Designing a minibinder for a bacterial PIN domain-containing protein

An arginine stands out from a helix of this target, a bacterial PIN domain-containing protein, offering a binder both a positive charge and a long flank to lean against. Two more arginines follow on the same helix, with a nonpolar patch and the chain's last strand nearby. Every structure and binding verdict here comes from computed models of the interface, and none from measurement.

Target sequence: MTTDGEVTGLTLDTGALLALERGDARMRALLRRAVEAGIALAVPAGVVAQAWRGGPRQARVARLLGDPAVQIIPLDDVTARAVGLLCGRSGHPDAVDVHVVLHAREQGHAVVTSDPGDLHAVDPGLRLIAV

Starting binder, 63 residues: KIDEEEFKRKLKGMFRIDENGIIDLNDFGYNDPSLSEEEREEAFIRFLDSLSDEEFKFFLSLR

In silico complex, binder last:
Amino acid sequence: MTTDGEVTGLTLDTGALLALERGDARMRALLRRAVEAGIALAVPAGVVAQAWRGGPRQARVARLLGDPAVQIIPLDDVTARAVGLLCGRSGHPDAVDVHVVLHAREQGHAVVTSDPGDLHAVDPGLRLIAV
Amino acid sequence: KIDEEEFKRKLKGMFRIDENGIIDLNDFGYNDPSLSEEEREEAFIRFLDSLSDEEFKFFLSLR
């Protein structure tokens, strides 16, 4: 028994939050099971900025972001510079996407995303769950 | 402890896990064309609910 590099959490990108917003059944089931199993949930703050608009259609997103199982990940200067270097090295211009990748790599998380190909190109070793 | 080969065999035919290690949740049940989209969603939910916590963690860790 043993998986190489057991996943300790899920990092969610903007597409994952939008899937939750529209009530995607698979997304909701994945998140519920992750909480039940003690899997950490992480949302980089830039992802919140891209997805949050504050309207009534975002009740599910609001509940997630307020859940104690969810950590909102800030972008401090040290991390921002690391993100900038990875943007340059990979050629991927979206700092928010790259922060998702970097955080997941650092923490041993899988990334939940609606566009796995773009993130795979940044880090081919990243575990990706397409929703 | 999880029997990795048995668990991978259980997953075979439920998901296409491509050579890049990407798990596409929308592919669950792809090998049964008789299933409606609603049936595939329900089957996925039942699949996740059937897993022990150790099996769920292994599922997330597939490469």
């Amino acid at each position: 028994m043993t998986t190489d590099g057991e996943v300790t959490g899920l990092t969610l990108d903007t597409g994952a939050l939008l899937a939750l917003e529209r009530g995607d059944a698979r997304m909701r089931a994945l998140l519920r099971r992750a909480v039940e199993a003690g899997i950490a949930l992480a949302v980089p703050a830039g992802v919140v900025a891209q997805a949050w608009r504050g309207g009534p259609r975002q009740a599910r997103v609001a509940r997630l972001l307020g859940d104690p199982a969810v950590q909102i990940i800030p972008l401090d200067d040290v991390t921002a510079r690391a993100v900038g270097l990875l943007c340059g090295r990979s050629g991927h211009p979206d700092a928010v996407d790259v922060h998702v990748v970097l955080h997941a790599r650092e923490q041993g998380h899988a990334v939940v995303t609606s566009d796995p190909g773009d993130l795979h190109a940044v880090d081919p070793g990243l575990r990706l769950i397409a929703v | 402890k999880i029997d990795e080969e048995e668990f991978k065999r259980k997953l075979k035919g439920m998901f296409r896990i491509d050579e890049n290690g990407i798990i596409d949740l929308n592919d669950f049940g792809y090998n049964d064309p008789s299933l409606s989209e609603e049936e595939r969603e329900e089957a996925f939910i039942r699949f996740l609910d059937s897993l022990s916590d150790e099996e769920f963690k292994f599922f997330l860790s597939l490469r």

That first arginine is the target's Arg26, and the binder meets it mainly with helix 2. Binder helix 3 covers the nonpolar patch, while a loop pairs with the target's strand near Ala130. Each mutant is built on the baseline, the best design so far, and compared with it. Substituted residues always belong to the binder, and the partners they contact belong to the target.

1. What follows from Asp24→Glu, Glu37→Gly, Leu51→Gln and Arg63→Lys? Asp24 rests on Ala130, Glu37 forms a salt bridge with Arg26, Leu51's backbone hydrogen-bonds to Arg33, and Arg63 lies near the like-charged Arg127. The result is a predicted loss. Glu24 and Gln51 keep the old contacts and Lys63 meets Gly125 and Arg127, but Gly37 hardly reaches Arg26. Glycine may loosen helix 2 as well as removing the bridge, though no substitution is isolated.

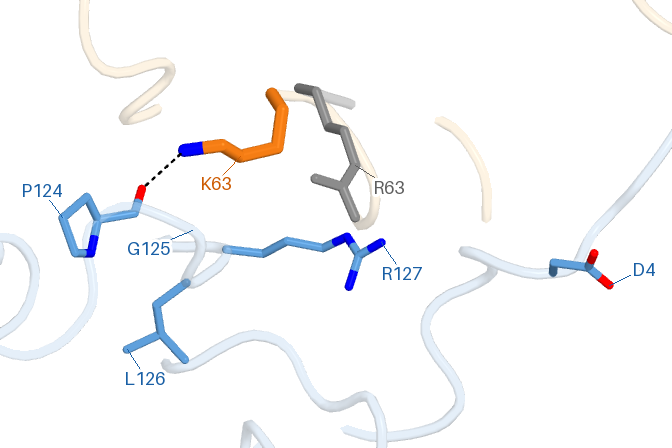
Arg63→Lys near the target's Gly125 and Arg127, with the old side chain gray, the new one orange and target residues blue. Each close-up shows one of several predicted models, with close polar atoms joined by dashes; the description keeps to bonds found in a majority of the models.

2. How do Ile22→Val and Phe44→Tyr fare, given that Ile22 lies against Pro116 and Leu128 and Phe44 against Arg26? Predicted binding is reduced. Both new residues keep the same partners, so the contacts say little about why. The smaller valine may fill its space less well.

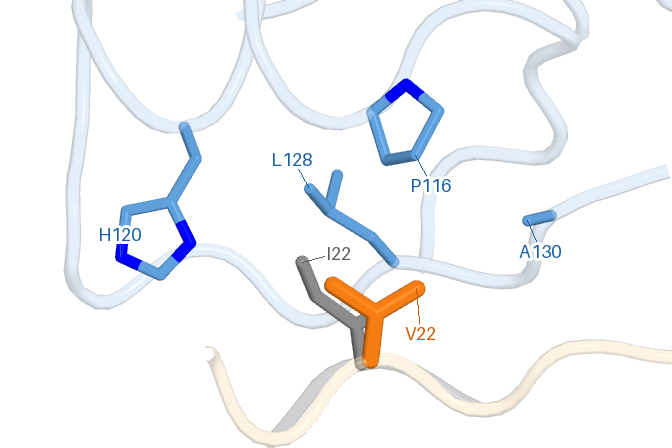
Ile22→Val with the target's Pro116, His120, Leu128 and Ala130.

3. Phe44 in helix 2 leans on Arg26, and Arg63 sits by Arg127. What do Phe44→Asp and Arg63→Tyr do? They are predicted to impair binding severely. Asp44 makes a salt bridge with Arg26, but the binder's Glu41 loses its own, and Tyr63 only grazes Arg127. Exchanging one bridge for another may be poor payment for a lost ring.

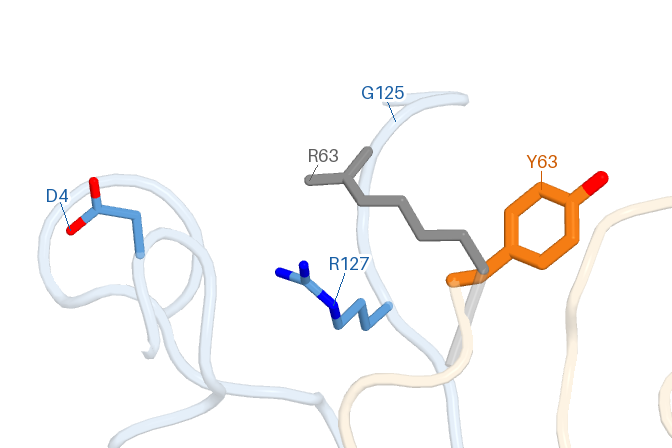
Arg63→Tyr with the target's Asp4, Gly125 and Arg127.

4. In the loop, Asp24 touches Ala130, while Leu25 contacts Arg26, Leu30 and Ile129 and pairs with the Ala130 backbone. In helix 3, Lys57 touches Ala37 and Ile39, and Leu60 meets Val7, Leu10 and Ile39. What comes of Asp24→Asn, Leu25→Ile, Lys57→Gln and Leu60→Ile? This mutant is predicted to boost binding and becomes the baseline. Gln57 turns to Glu6 and hydrogen-bonds to the Val7 backbone, and Ile60 adds Ile129. Asn24 stays on Ala130, while Ile25 keeps the backbone pairing and trades Leu30, Ile129 and a hydrogen bond to Arg26 for Val131. A closer fit of helix 3 is plausible, but the four share the credit.

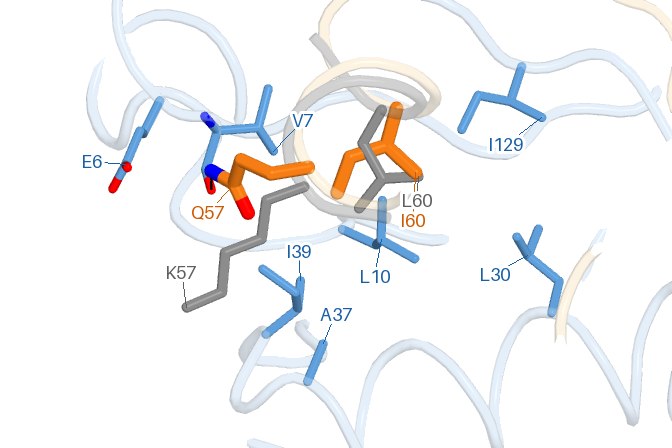
Leu60→Ile and Lys57→Gln among the target's Glu6, Val7, Leu10, Ile39 and Ile129.

5. Glu37 bridges to Arg26, and Ile60 touches Val7, Leu10, Ile39 and Ile129. What happens with Glu37→Gln and Ile60→Met? Predicted binding is essentially unchanged, and the baseline stays. Gln37 scarcely meets Arg26, and Met60 keeps every partner but Ile129. Neither lost contact seems essential, unless small gains elsewhere compensate.

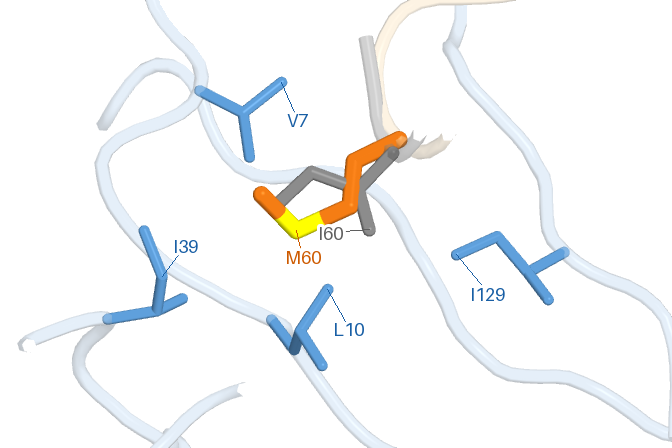
Ile60→Met with the target's Val7, Leu10, Ile39 and Ile129.

6. What is the effect of Ile22→Val, Glu41→Leu, Leu51→Tyr and Phe56→Asp? Ile22 touches Pro116 and Leu128, Glu41 touches Ala25 and Arg26, Leu51's backbone bonds to Arg33, and Phe56 nestles among Leu30, Arg33, Ala34, Ala37 and Ile39. A large predicted loss follows, with no reliable placement of the binder. Asp56 is the leading suspect, since it would put a charge in a mostly nonpolar pocket.

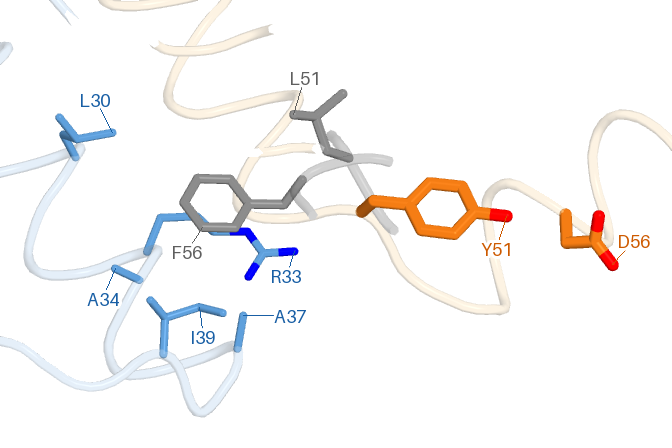
Phe56→Asp and Leu51→Tyr, overlaid on the baseline pose, with the target's Leu30, Arg33, Ala34, Ala37 and Ile39.

7. Asn24 sits on Ala130, Glu41 on Ala25 and Arg26, and Leu48 on Ala29 and Arg33, while Phe59 just brushes Leu30. Where do Asn24→Phe, Glu41→Leu, Leu48→Met and Phe59→His lead? Predicted binding is sharply reduced. Phe24 adds Pro116, Leu41 lets go of Arg26, Met48 shifts from Ala29 to Leu30, and His59 finds no lasting partner. Thinner cover of Arg26 may contribute, or Phe59 may have supported the binder's own core.

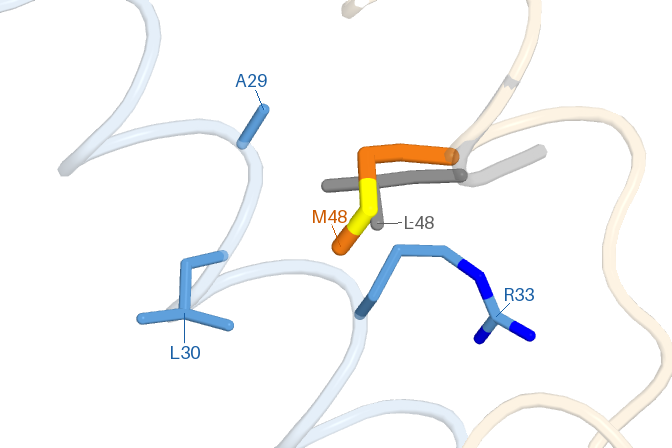
Leu48→Met with the target's Ala29, Leu30 and Arg33.

8. What about Asn20→Tyr, Glu37→His, Leu48→Arg and Asp53→Asn? Asn20 touches His120, Leu48 lies on Ala29 and Arg33, and Glu37 and Asp53 form salt bridges with Arg26 and Arg33 respectively. The set is predicted to diminish binding greatly. Tyr20 stays on His120, but both bridges go, although Asn53 hydrogen-bonds to Arg33 and the Glu36 backbone. Arg48 moves to Arg32, and the binder's Ile25 unpairs from Ala130. Removing two acids and adding a base probably suits this arginine-rich helix badly.

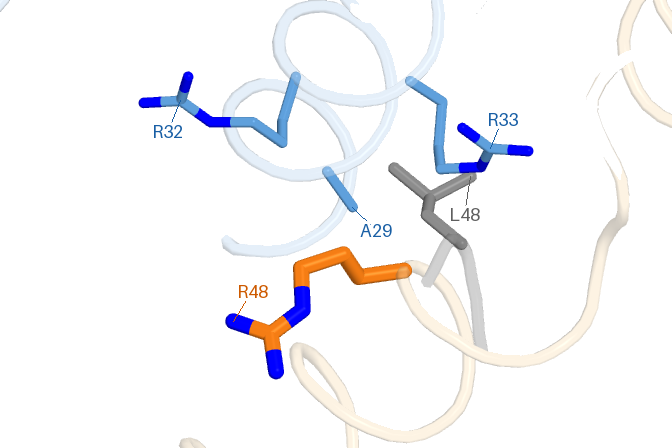
Leu48→Arg, with the old binder overlaid on the new pose, near the target's Ala29, Arg32 and Arg33.

9. With Asn24 on Ala130 and Glu37 bridging to Arg26, how do Asn24→Tyr and Glu37→Tyr perform? They bring a predicted loss. Tyr24 reaches Pro116 as well, while Tyr37 makes only glancing contact with Arg26. Mutant 5 gave up that bridge at no net cost, so the bulky rings may be responsible, though the contacts do not show how.

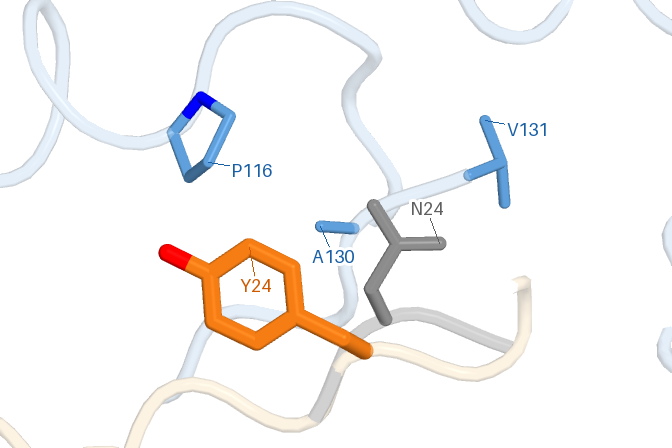
Asn24→Tyr with the target's Pro116, Ala130 and Val131.

10. Ile23 pairs backbones with Ala130, Leu48 and Asp53 both engage Arg33, and Arg63 lies against Arg127. What do Ile23→Thr, Leu48→Arg, Asp53→Thr and Arg63→His produce? The predicted loss is large, and the model settles on no trustworthy complex. As in mutant 8, position 48 turns positive and position 53 loses its acid, which suggests an electrostatic penalty near Arg33.

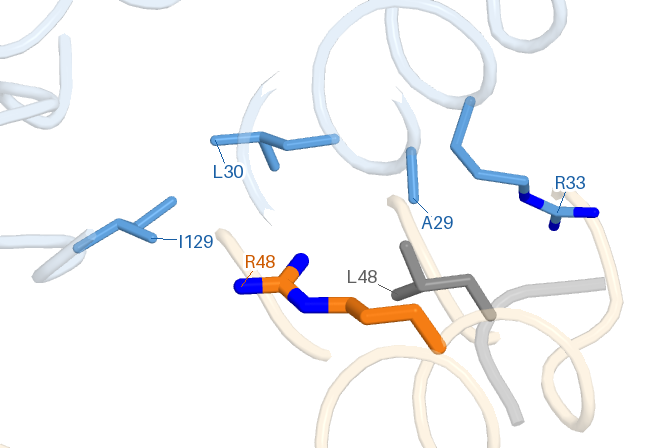
Leu48→Arg with the target's Ala29, Leu30, Arg33 and Ile129.

11. How does the binder respond to Asn20→Leu, Glu41→Asp, Phe44→Glu and Phe56→Gln? Asn20 meets His120, Glu41 and Phe44 flank Arg26, and Phe56 fills the pocket by Leu30 and Ile39. Predicted binding falls steeply, leaving the binder's position uncertain. Two aromatic rings disappear together, and even uncharged glutamine is probably too polar for the pocket.

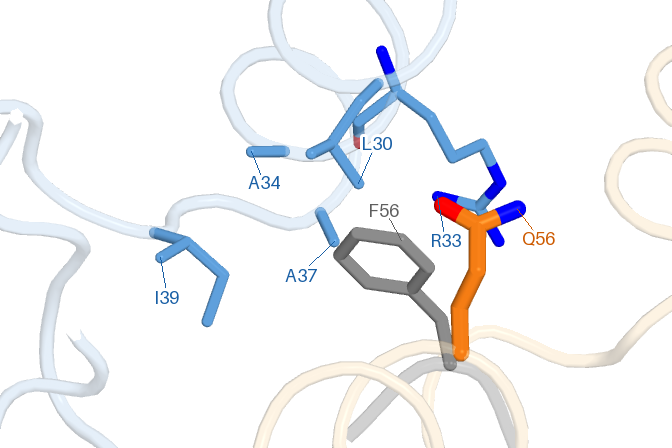
Phe56→Gln, overlaid on the baseline pose, with the target's Leu30, Arg33, Ala34, Ala37 and Ile39.

12. Ile25 touches Arg26 and Val131, Gln57 bonds to the Val7 backbone, Ile60 reaches Ile129 among other partners, and Arg63 rests on Arg127. What results from Ile25→Leu, Gln57→Lys, Ile60→Leu and Arg63→Asn? This combination is predicted to impair binding. Leu25 regains its old contacts, but Lys57 loses the hydrogen bond, Leu60 loses Ile129, and Asn63 has no stable partner. Three substitutions reverse mutant 4, suggesting that Asn24 was not the sole source of its gain, although the change at 63 clouds the comparison.

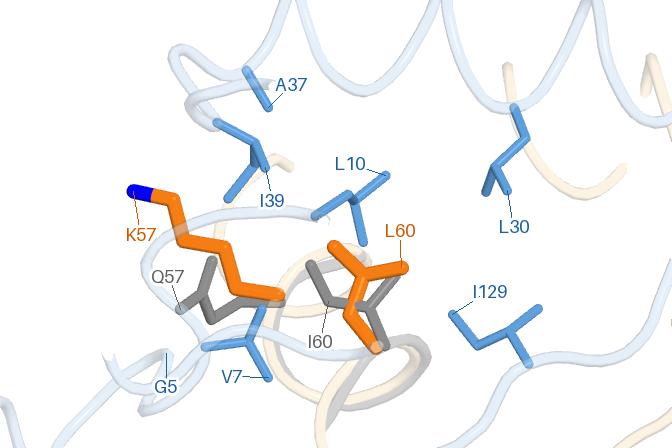
Ile60→Leu and Gln57→Lys among the target's Val7, Leu10, Ile39 and Ile129.

13. Ile22 lies on Pro116 and Leu128, Phe44 on Arg26, and Phe56 and Ile60 on the nonpolar patch around Ile39. What do Ile22→Val, Phe44→Gln, Phe56→Glu and Ile60→Lys yield? They are predicted to diminish binding drastically, and no dependable arrangement emerges. Glu56 and Lys60 would have to shed water to enter the patch, a likely cause that fits the earlier mutants at position 56.

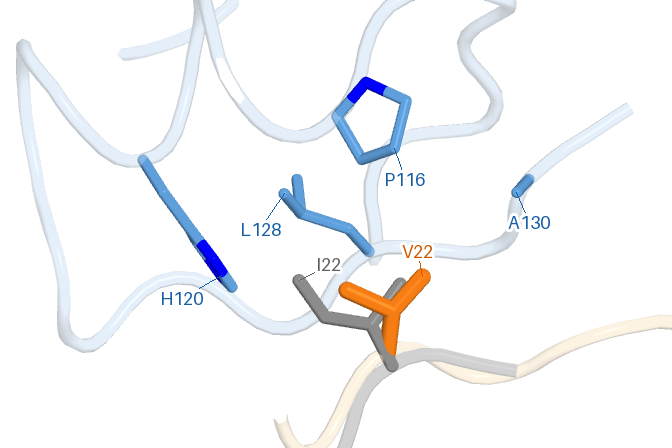
Ile22→Val with the target's Pro116, His120, Leu128 and Ala130.

14. Ser52 hydrogen-bonds to Arg33 through its backbone, and Phe59 skims Leu30. What is expected of Ser52→His and Phe59→Gln? A large predicted loss results, without a credible docked structure. Such modest contacts do not explain it. Serine may cap the start of helix 3, and Phe59, also replaced in mutant 7, may help hold the binder's fold together.

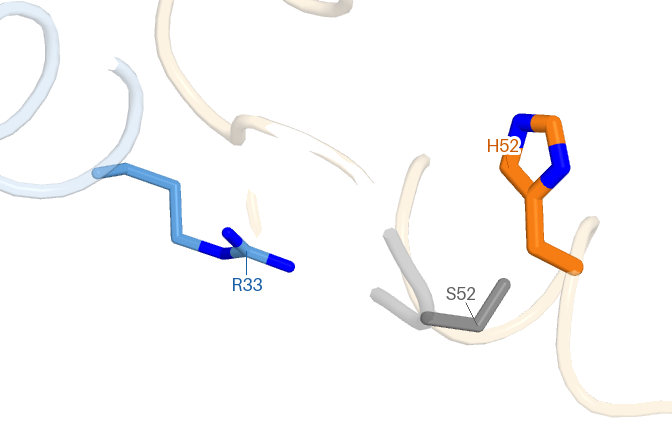
Ser52→His, overlaid on the baseline pose, beside the target's Arg33.

15. Gly13 in helix 1 has no regular target partner, and Phe44 leans on Arg26. What do Gly13→Glu and Phe44→His change? Predicted binding is improved, and both substitutions enter the baseline. His44 still lies against Arg26 and now hydrogen-bonds to it. The binder's Ile25 and Asn26 also gain contacts with that arginine, while Leu48 releases Arg33. A compact ring that accepts a hydrogen bond may suit this spot better than the tyrosine, acids or glutamine tried earlier. Glu13 stays off the interface but could steady its helix, so histidine cannot claim the gain alone.

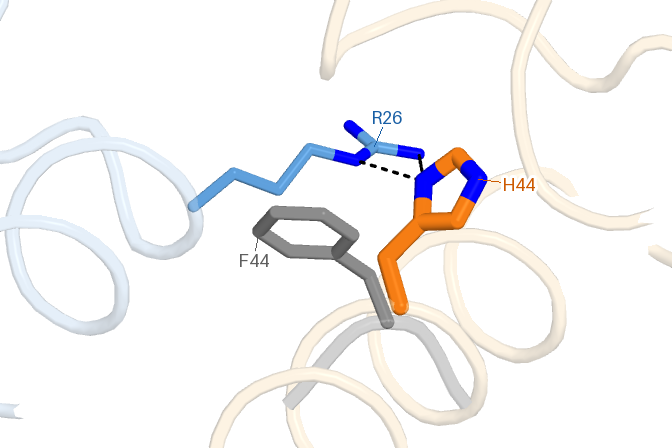
Phe44→His beside the target's Arg26.

16. Ile22 touches Pro116 and Leu128, Glu41 borders Ala25 and Arg26, Leu51's backbone holds Arg33, and Gln57 bonds to Val7. How do Ile22→Thr, Glu41→Arg, Leu51→Asn and Gln57→Leu turn out? Predicted binding is greatly reduced, and the model cannot place the binder with confidence. Arg41 would face a like charge, Thr22 offers less nonpolar surface, and Leu57 cannot make a side-chain hydrogen bond. Any of these could contribute.

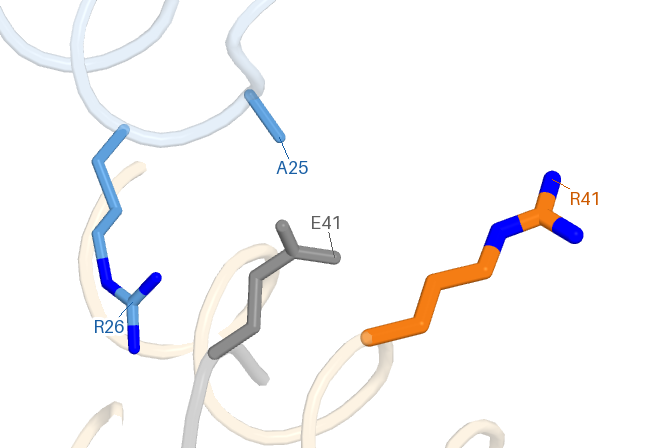
Glu41→Arg, overlaid on the baseline pose, with the target's Ala25 and Arg26.

17. What do Asn20→Ile, Ile23→Leu, Gln57→Ile and Leu62→Met achieve? Asn20 touches His120, Ile23 pairs with Ala130, Gln57 meets Glu6 and Val7, and Leu62 lightly brushes Arg127. The mutant shows a large predicted loss. Ile20 and Leu23 keep their partners and Met62 reaches Met1 and Thr3, but Ile57 exchanges Val7 for Ile39. The binder's Ile25 and His44 also lose their hydrogen bonds to Arg26. The added nonpolar contacts apparently fail to replace the polar ones.

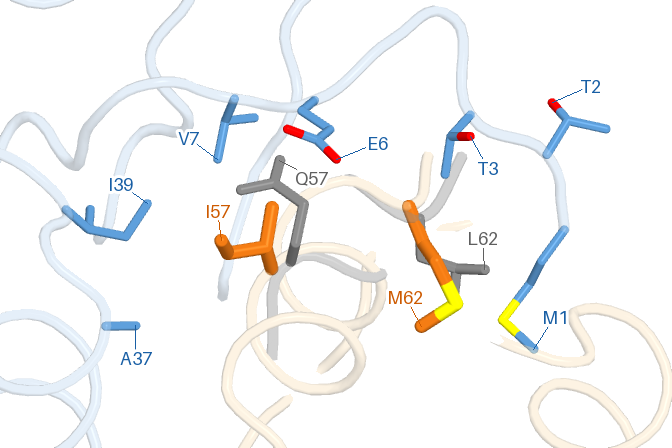
Gln57→Ile and Leu62→Met near the target's Met1, Thr3, Glu6, Val7 and Ile39.

The best design overall is mutant 15, which carries Gly13→Glu, Asp24→Asn, Leu25→Ile, Phe44→His, Lys57→Gln and Leu60→Ile. Its interface is modelled with confidence, and its predicted binding is improved over the start.

Final binder: KIDEEEFKRKLKEMFRIDENGIININDFGYNDPSLSEEEREEAHIRFLDSLSDEEFQFFISLR

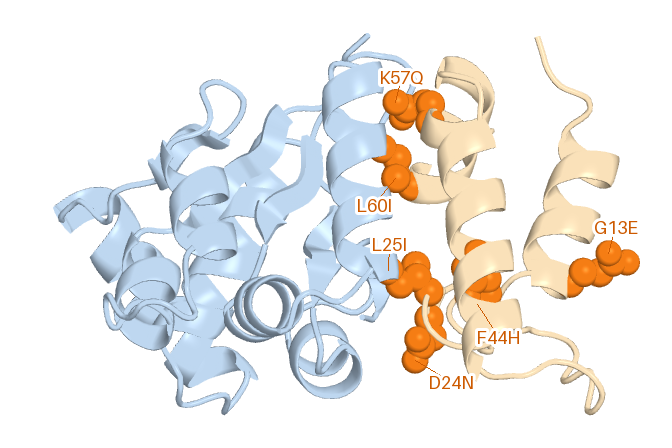
The whole final complex, with the target pale blue, the binder pale orange and side chains that differ from the start as orange spheres.

Because substitutions always came in groups, preferences at single positions remain inferences. On the target's nonpolar patch, the predictions favor phenylalanine at binder position 56 and isoleucine or methionine at 60, with glutamine at 57 to reach the target's Val7 backbone. Around the target's Arg26 they favor histidine at 44 and glutamate at 41, while the acid at 37 appears replaceable by glutamine. Along the target's Ala29, Arg32 and Arg33, the best model keeps the binder's Leu48, Asp49 and Asp53 and the backbone hydrogen bonds of Leu51 and Ser52. At the target's strand, it keeps binder Ile22 against Pro116 and Leu128 and pairs the backbones of Ile23 and Ile25 with Ala130.

The predictions disfavor polar or charged side chains at binder position 56, positive charges at 41, 48 or 60, acids at 44 and bulky rings at 24. They also argue against polar replacements for the binder's Phe59, however little of the target it touches.